# Nanobody variants against a bacterial DUF2493 domain-containing protein

Target, the DUF2493 domain-containing protein: MLINLRSQMKIIVCGSQNYQNQSLLTNALREYTRRHKVSTIVIGTEPGAETMTAEWAMQNGVRLSIIPTDRKVPREHAVIERNKRLIATHHDAKAVLHFVGSEGSEDLCLRALGSNMVVDDVVGAVR

Starting nanobody, numbered sequentially along the chain: EVQLVESGGGLVQPGGSLTLSCAASGFIVSSFVNAWYRQAPGKKRELVAGISKRGRTWYMDSVKGRFTISRDNAKNSVYLQMNSLRAEDTAVYYCATIRRTRVTGTTYKLYLLWGQGTLVTVSS

A model of the two together, with the target as the first chain:
Amino acid sequence: MLINLRSQMKIIVCGSQNYQNQSLLTNALREYTRRHKVSTIVIGTEPGAETMTAEWAMQNGVRLSIIPTDRKVPREHAVIERNKRLIATHHDAKAVLHFVGSEGSEDLCLRALGSNMVVDDVVGAVR
Amino acid sequence: EVQLVESGGGLVQPGGSLTLSCAASGFIVSSFVNAWYRQAPGKKRELVAGISKRGRTWYMDSVKGRFTISRDNAKNSVYLQMNSLRAEDTAVYYCATIRRTRVTGTTYKLYLLWGQGTLVTVSS
Repeated sequence: MLINLRSQMKIIVCGSQNYQNQSLLTNALREYTRRHKVSTIVIGTEPGAETMTAEWAMQNGVRLSIIPTDRKVPREHAVIERNKRLIATHHDAKAVLHFVGSEGSEDLCLRALGSNMVVDDVVGAVR
Repeated sequence: EVQLVESGGGLVQPGGSLTLSCAASGFIVSSFVNAWYRQAPGKKRELVAGISKRGRTWYMDSVKGRFTISRDNAKNSVYLQMNSLRAEDTAVYYCATIRRTRVTGTTYKLYLLWGQGTLVTVSS
């Protein structure tokens, strides 16, 4: 039995399909889950930040909820359509961790902010 | 001193058109993601349209094909062209921009900078 429901939270992780900074992502997830009791991480199926997060979650025993794109939707719209479903399905998520993004991950952040979720933008060192 | 100011709302008949304008001051609007939201009486505020930093656009299903979001960088403004208006489009329309504030080292919190809203009434 756990302490209380406030200590368990569902979070969304998103970012660019070209995101490559695994150490920053891993450190951010570790630090976030040290400070918060995360019960579920919600992701899509894009390469980059989402795939890295899936690998991290499996290695660290955190439950995943995966919302894939619909192959019947044209490619240029598939991520936006998925983002709509993701937010509708997981309207109870408390926060988003966003890793240097693409238009698709920025759309997800916009929808999350409009639903009063906290959105943390994790940026790396500037060159 | 950063702000968004909407204009162009009003009363229009079904099937009519309106153009909403959103003038930004204190920041370069094209450096951020911009959006239009709307809130009908008794309903939650909902995303209508978005435009990325690079200019790609997306829309809620019920307005797709009728509404167009655009940006004029010279005027530092975002627009919503609304055509074929319907009674269900009646709402207060809000311009919004994703902004960020530094929290710690490499972490920022994102927030929406909102305008004051402009009322669109479609009277049947």

All structures and binding outcomes described here were computed, not measured.

## 1. Arg56Thr and Leu112Trp

In the starting nanobody, the first parent, Arg56 in CDR2 formed a salt bridge with target Glu103, and Leu112 in CDR3 rested against target Leu113. Replacing both was predicted to be very harmful. Thr56 hydrogen-bonded to Glu103 and Trp112 also reached target Leu110, but binder Val33, Ala35 and Ser52 lost packing contacts. The bulky indole may have shifted the nanobody on the target's helix.

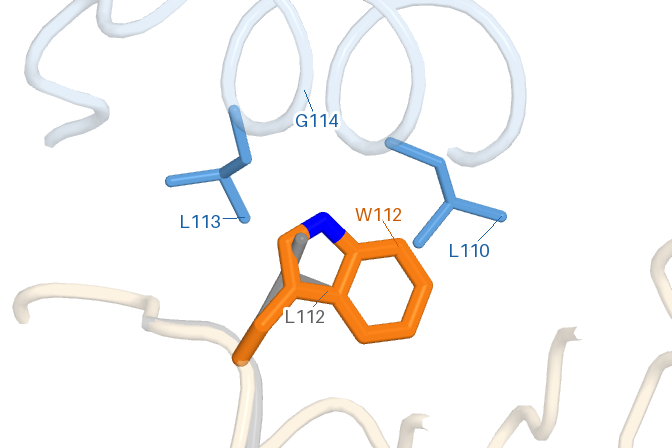
Leu112Trp, with the old side chain in gray, the new one in orange, and target Leu110, Leu113 and Gly114 in blue. Dashes in these pictures mark polar contacts in a single prediction; the text follows the consensus of the predictions, so the two can differ.

## 2. Thr106Ile and Tyr111Arg

In CDR3, Thr106 hydrogen-bonded to the backbone of target Val123 through both backbone and side chain, while Tyr111 only grazed target Leu113. The substitutions were predicted to be harmless, and the parent stayed. Ile106 kept the backbone bond and lay against target Gly124 and Ala125, perhaps offsetting the lost hydroxyl. Arg111 remained peripheral.

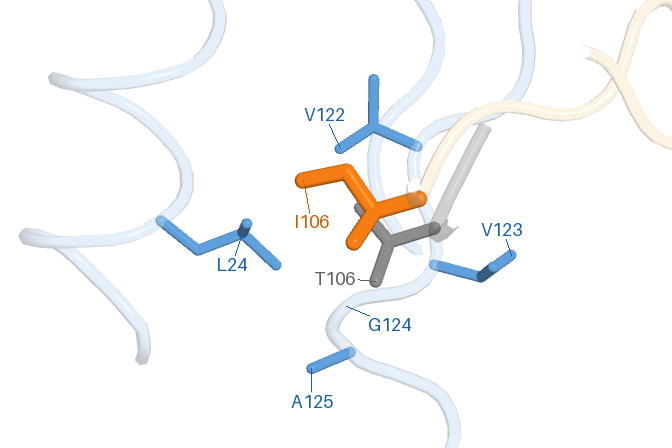
Thr106Ile beside target Val123, Gly124 and Ala125.

## 3. Ala35Leu and Thr106Arg

Ala35 in CDR1 touched target Leu110, and binder Thr106 bonded to target Val123. This variant came out behind in the prediction. Arg106 kept the backbone pairing and added a hydrogen bond to target Ala125. Leu35 still met Leu110, but binder Val33 and Ser52 lost target Glu106 and Glu103, respectively. Crowding at position 35 is plausible, though neither substitution was isolated.

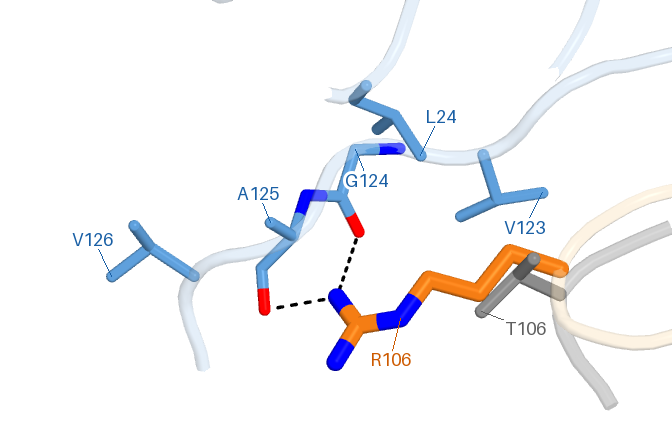
Thr106Arg alongside target Val123 through Val126.

## 4. Thr106Arg and Leu110Tyr

Binder Thr106 bonded to target Val123. The binder's own Leu110, in CDR3, sat among target Cys109, Leu113, Val119 and Asp121 and paired with the Val119 backbone. Together the substitutions were predicted to be harmful. Tyr110 kept those contacts and hydrogen-bonded to Asp121, while Arg106 retained only its backbone bond. Either the arginine or a hydroxyl in a largely nonpolar site could have been responsible.

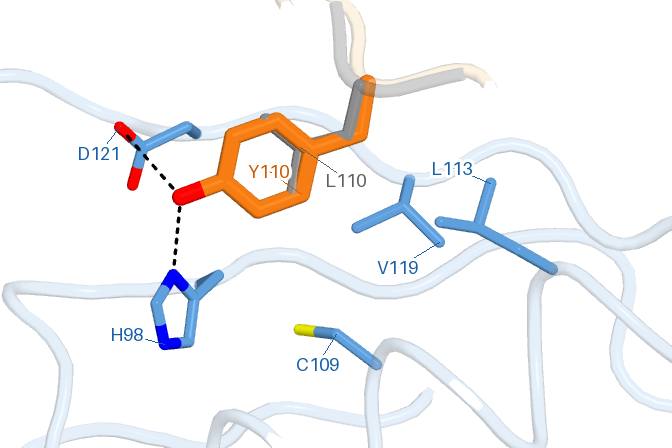
Binder Leu110Tyr among target His98, Cys109, Leu113, Val119 and Asp121.

## 5. Thr106Trp and Leu112Phe

Aromatic residues replaced two in CDR3: Thr106, bonded to target Val123, and Leu112, lying against target Leu113. The prediction put the variant behind the parent. Trp106 kept only the backbone bond, and Phe112 spread onto target Leu110 and Gly114. As in variant 1, a ring at position 112 touched more of the helix without evident benefit, possibly because space there was limited.

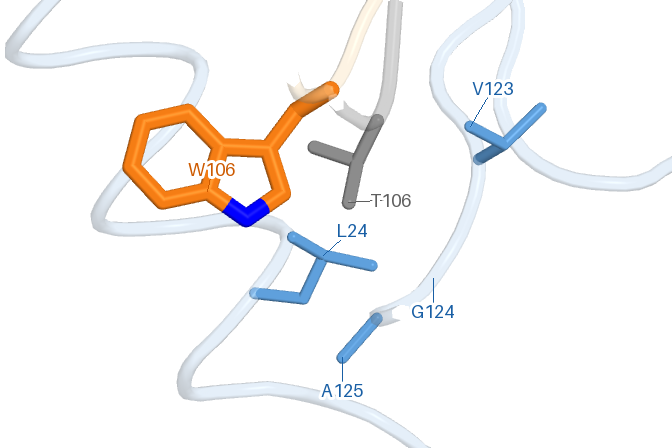
Thr106Trp near target Leu24, Val123, Gly124 and Ala125.

## 6. Tyr108Lys

Tyr108 in CDR3 paired with the backbone of target Asp121 and leaned on target Val123. Lysine came out level with the parent in the prediction and was not kept. Both contacts survived, suggesting that the backbone did much of the work and that lysine's hydrocarbon stem could stand in for the ring.

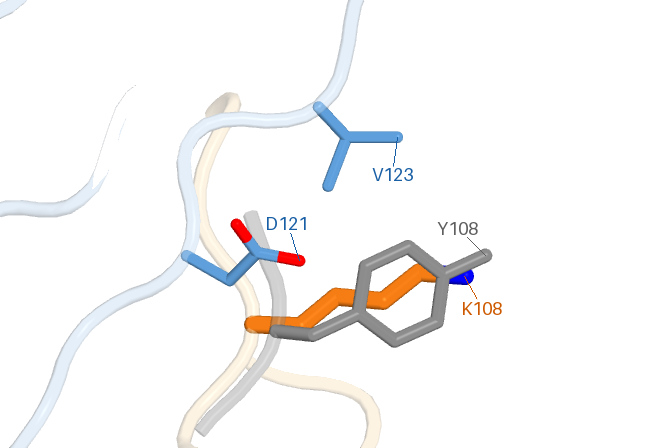
Tyr108Lys with target Asp121 and Val123.

## 7. Lys53Glu and Leu112Tyr

Lys53 in CDR2 made a salt bridge with target Glu106, and binder Leu112 contacted target Leu113. This pair fell far behind in the prediction. The complex could not be modelled reliably, so the new contacts were unknown. Glu53 would be expected to repel Glu106, and the ring at position 112 may have added to the cost.

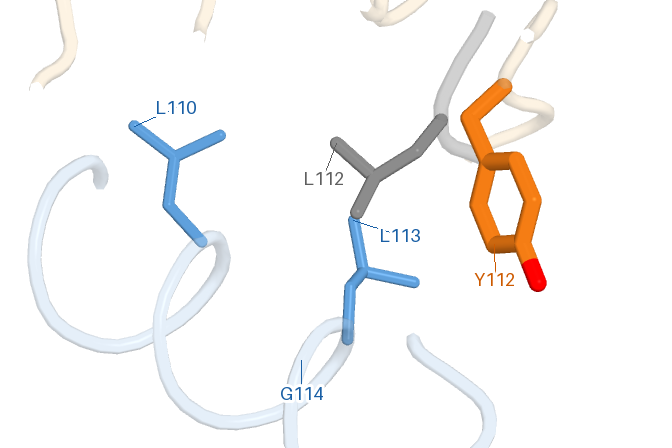
Leu112Tyr with target Leu110, Leu113 and Gly114.

## 8. Tyr108Trp

A larger ring replaced binder Tyr108, which bonded to target Asp121 and touched target Val123. The substitution was predicted to be harmless, leaving the parent in place. Trp108 preserved both contacts, and binder Thr107 now touched target Asp120. Together with the lysine variant, this suggested a position tolerant of quite different long side chains.

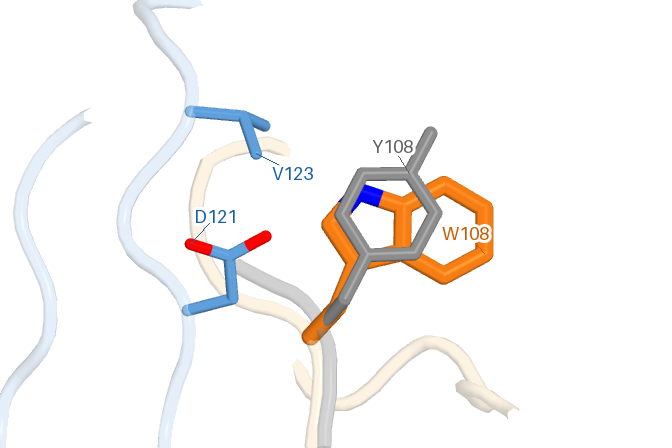
Tyr108Trp next to target Asp121 and Val123.

## 9. Arg100Tyr and Tyr111Asn

Arg100 in CDR3 formed a salt bridge with target Asp121, whereas binder Tyr111 merely brushed target Leu113. The combination was predicted to be very harmful. Tyr100 touched Asp121 but could not pair with its charge, and the bridge from binder Lys109 to target Asp120 also disappeared, along with some packing elsewhere. Asn111 stayed marginal, so lost charge pairing seemed the likelier cause.

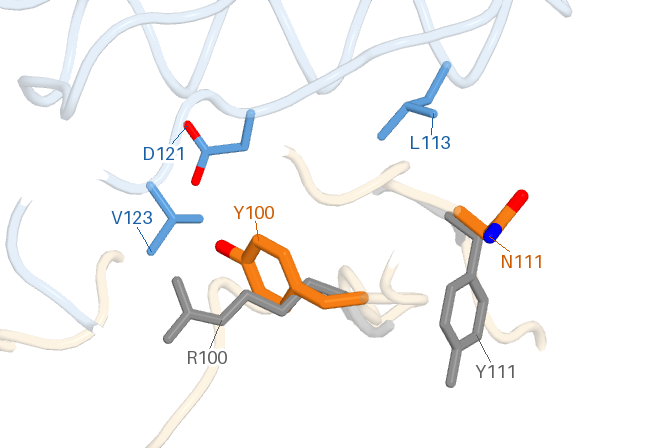
Arg100Tyr and Tyr111Asn with target Leu113, Asp121 and Val123.

## 10. Arg100Tyr and Leu112Tyr

Tyrosines replaced binder Arg100, the charge partner of target Asp121, and binder Leu112, the neighbor of target Leu113. In the prediction, the variant came out far behind. No dependable binding arrangement emerged to explain this. Both substitutions had appeared in other strongly disfavored pairs, and their effects could not be separated.

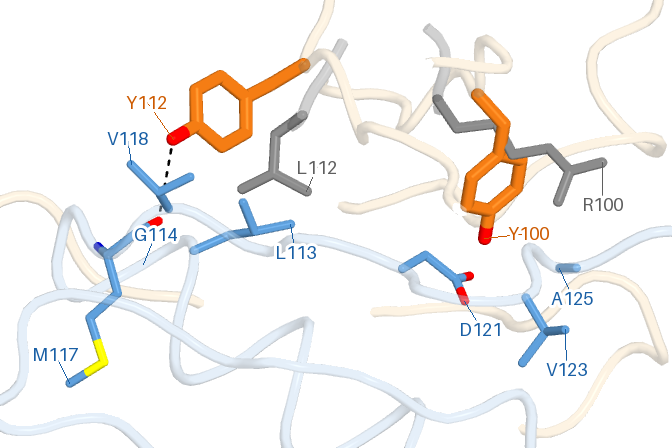
Arg100Tyr and Leu112Tyr near target Leu113, Gly114, Asp121 and Val123.

## 11. Ile98Val and Thr106Ile

Ile98 in CDR3 lay against target Leu110 and Leu113, and binder Thr106 bonded to target Val123. The prediction was essentially unchanged, as was the parent. Val98 still reached both leucines, so a smaller nonpolar residue apparently sufficed. Ile106 kept its backbone bond and touched target Leu24, again suggesting that the threonine hydroxyl was dispensable.

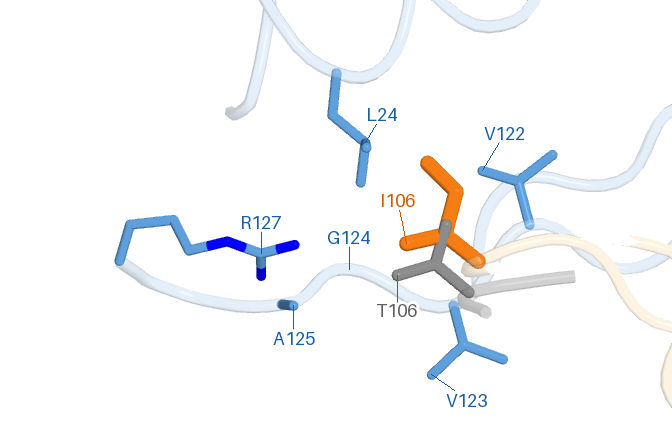
Thr106Ile with target Leu24, Val123, Ala125 and Arg127.

## 12. Arg56Lys and Leu110Phe

Binder Arg56 bridged to target Glu103, and binder Leu110 occupied the patch around target Cys109, Leu113 and Val119. These substitutions were predicted to be harmless but were not carried forward. Lys56 touched Glu103 without a salt bridge, while Phe110 kept the leucine's contacts and added target His98. The patch seemed to accept a nonpolar ring, and the lost bridge was either minor or compensated.

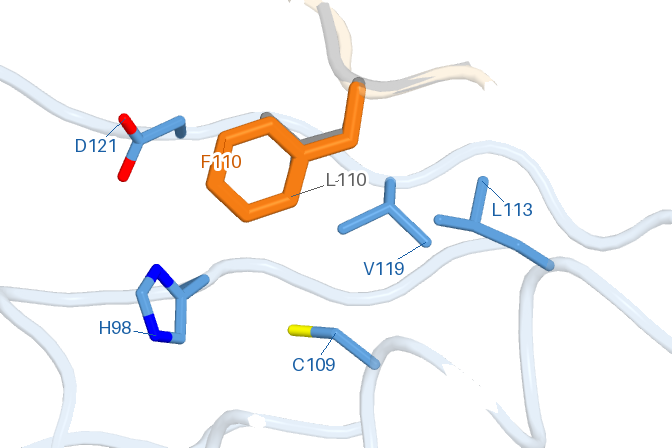
Binder Leu110Phe among target His98, Cys109, Leu113, Val119 and Asp121.

## 13. Ile98Leu and Gly105Pro

In CDR3, Ile98 touched target Leu110 and Leu113, while Gly105 had no consistent partner. The variant came out ahead in the prediction and became the parent. Pro105 only skimmed target Gly124 through Val126, and binder Leu98 and Leu110 both lacked contact with target Leu113, so the contacts did not explain the gain. Proline may have stiffened the loop in a useful shape, but neither substitution was tested alone.

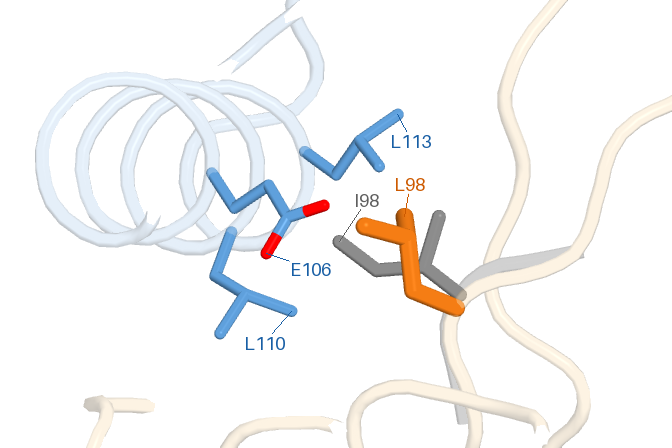
Ile98Leu facing target Glu106, Leu110 and Leu113.

## 14. Trp58Asn

In the new parent, Trp58 in CDR2 rested on target Ile80 and Asp107 and hydrogen-bonded to the latter. Asparagine was predicted to be helpful and was carried forward. Asn58 still touched Ile80 and now hydrogen-bonded to target Arg111. Binder Arg54 gained a salt bridge with target Glu103, the backbone of binder Tyr59 bonded to target Lys84, and binder Tyr37 met target Gly114, although binder Leu98 left target Leu110. A small polar residue probably let CDR2 settle better against this charged surface.

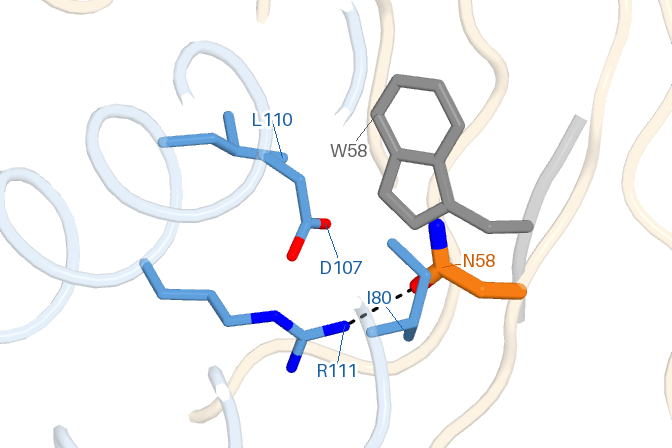
Trp58Asn with target Ile80, Asp107, Leu110 and Arg111.

## 15. Leu110His

Binder Leu110 contacted target Cys109, Val119 and Asp121 and paired with the Val119 backbone. Histidine came out behind in the prediction. It preserved the pairing and gained a hydrogen bond to Asp121 but lost Cys109. With phenylalanine tolerated and the tyrosine variant disfavored, nonpolar packing appeared to matter more here than an extra hydrogen bond.

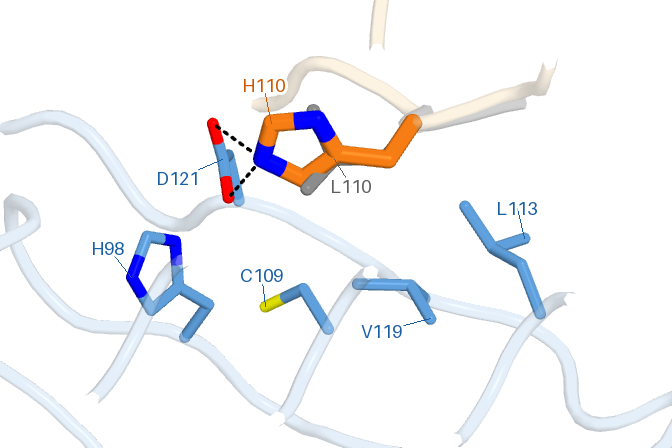
Binder Leu110His amid target His98, Cys109, Leu113, Val119 and Asp121.

## 16. Arg54Ser and Pro105Asp

Arg54 in CDR2 formed a salt bridge with target Glu103, and binder Pro105 had no lasting contact in this parent. The pair was predicted to be harmless, and the parent was retained. Ser54 hydrogen-bonded to Glu103 through both backbone and side chain, plausibly replacing the bridge. Asp105 only grazed target Gly124 through Val126. Proline thus seemed inessential here, which weakened the case for loop stiffening in variant 13.

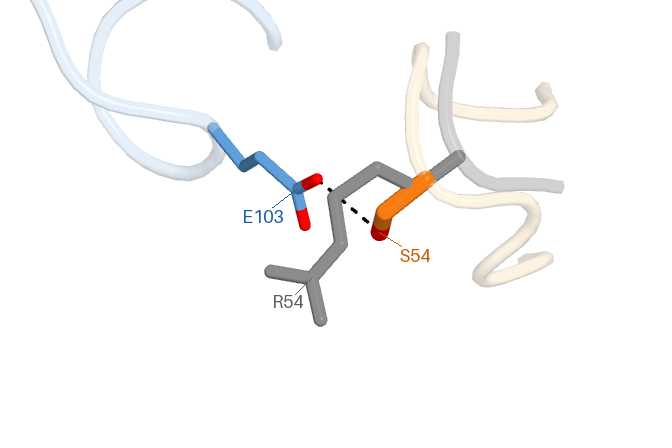
Arg54Ser beside target Glu103.

## 17. Ser52His and Asn58Glu

In CDR2, Ser52 hydrogen-bonded to target Glu103, while Asn58 touched target Ile80 and bonded to target Arg111. Changing both was predicted to be harmful. His52 lay against target Glu103 and Asp107, and Glu58 still met Ile80, but both hydrogen bonds vanished. So did the salt bridges from binder Arg54 to Glu103 and from binder Lys64 to target Glu81. Added bulk, or a new negative charge near Asp107, may have displaced the loop.

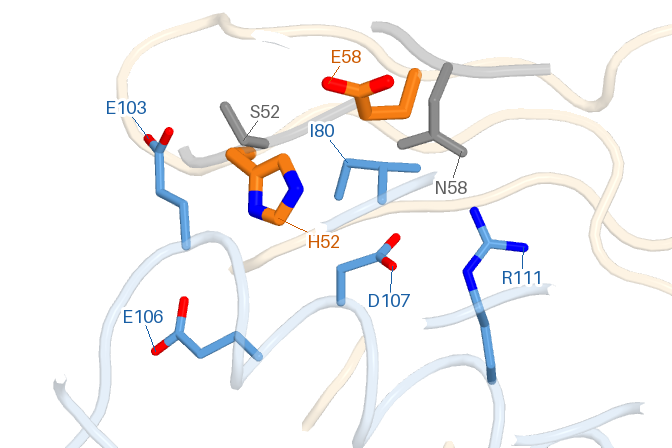
Ser52His and Asn58Glu with target Ile80, Glu103, Asp107 and Arg111.

## 18. Ser31Arg and Arg102Pro

Neither Ser31 in CDR1 nor Arg102 in CDR3 had a persistent target contact. The prediction placed this variant ahead, and both substitutions were kept. Arg31 still had no steady partner, but Pro102 lay against target Val126. Binder Pro105 now paired with the Val126 backbone, while binder Tyr108 touched Val126 and bonded to the backbone of target Arg127. Pro102 may have shaped CDR3 to receive the target's C-terminal tail, although a contribution from Arg31 could not be excluded.

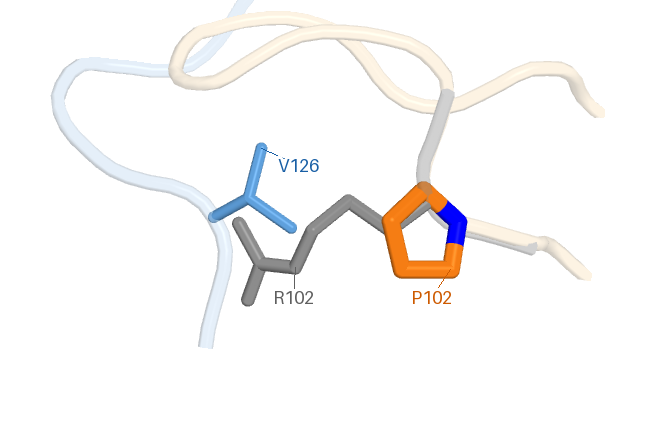
Arg102Pro beside target Val126.

## The resulting design

Variant 18 was the best overall and came out far ahead of the start in the prediction. It carried Ser31Arg, Trp58Asn, Ile98Leu, Arg102Pro and Gly105Pro.

Final sequence: EVQLVESGGGLVQPGGSLTLSCAASGFIVSRFVNAWYRQAPGKKRELVAGISKRGRTNYMDSVKGRFTISRDNAKNSVYLQMNSLRAEDTAVYYCATLRRTPVTPTTYKLYLLWGQGTLVTVSS

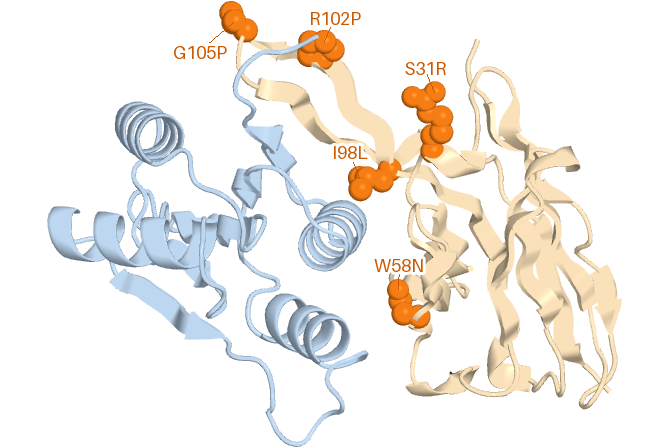
The final complex, with the target in pale blue, the binder in pale orange and side chains that differ from the start as orange spheres.

## What this target wants from a binder

The predictions favored a CDR3 that ran along the target's last strand and tail, with binder positions 110, 108, 106 and 105 pairing backbone to backbone with target Val119, Asp121, Val123 and Val126. Proline at 102 accompanied the extension to Val126. Binder position 108 accepted tyrosine, lysine or tryptophan, and 106 accepted threonine or isoleucine. Binder position 110 did best with nonpolar leucine or phenylalanine, and position 98 accepted aliphatic residues.

The favored designs also met target acids with positive charges: binder Lys53 with Glu106, Arg56 with Glu103, Lys64 with Glu81, Arg100 with Asp121 and Lys109 with Asp120. Small hydrogen-bonding residues, Ser52 and Asn58, suited CDR2. Binder Ala35, Tyr37, Leu47 and Leu112 covered the target helix from Leu110 to Gly114.

The predictions argued against histidine at binder position 110 and preferred asparagine to tryptophan at 58. On the weaker evidence of paired substitutions, they also disfavored aromatic rings at binder position 112, larger residues at 35 or 52, glutamate at 53 or 58, arginine or tryptophan at 106, and tyrosine at 100 or 110.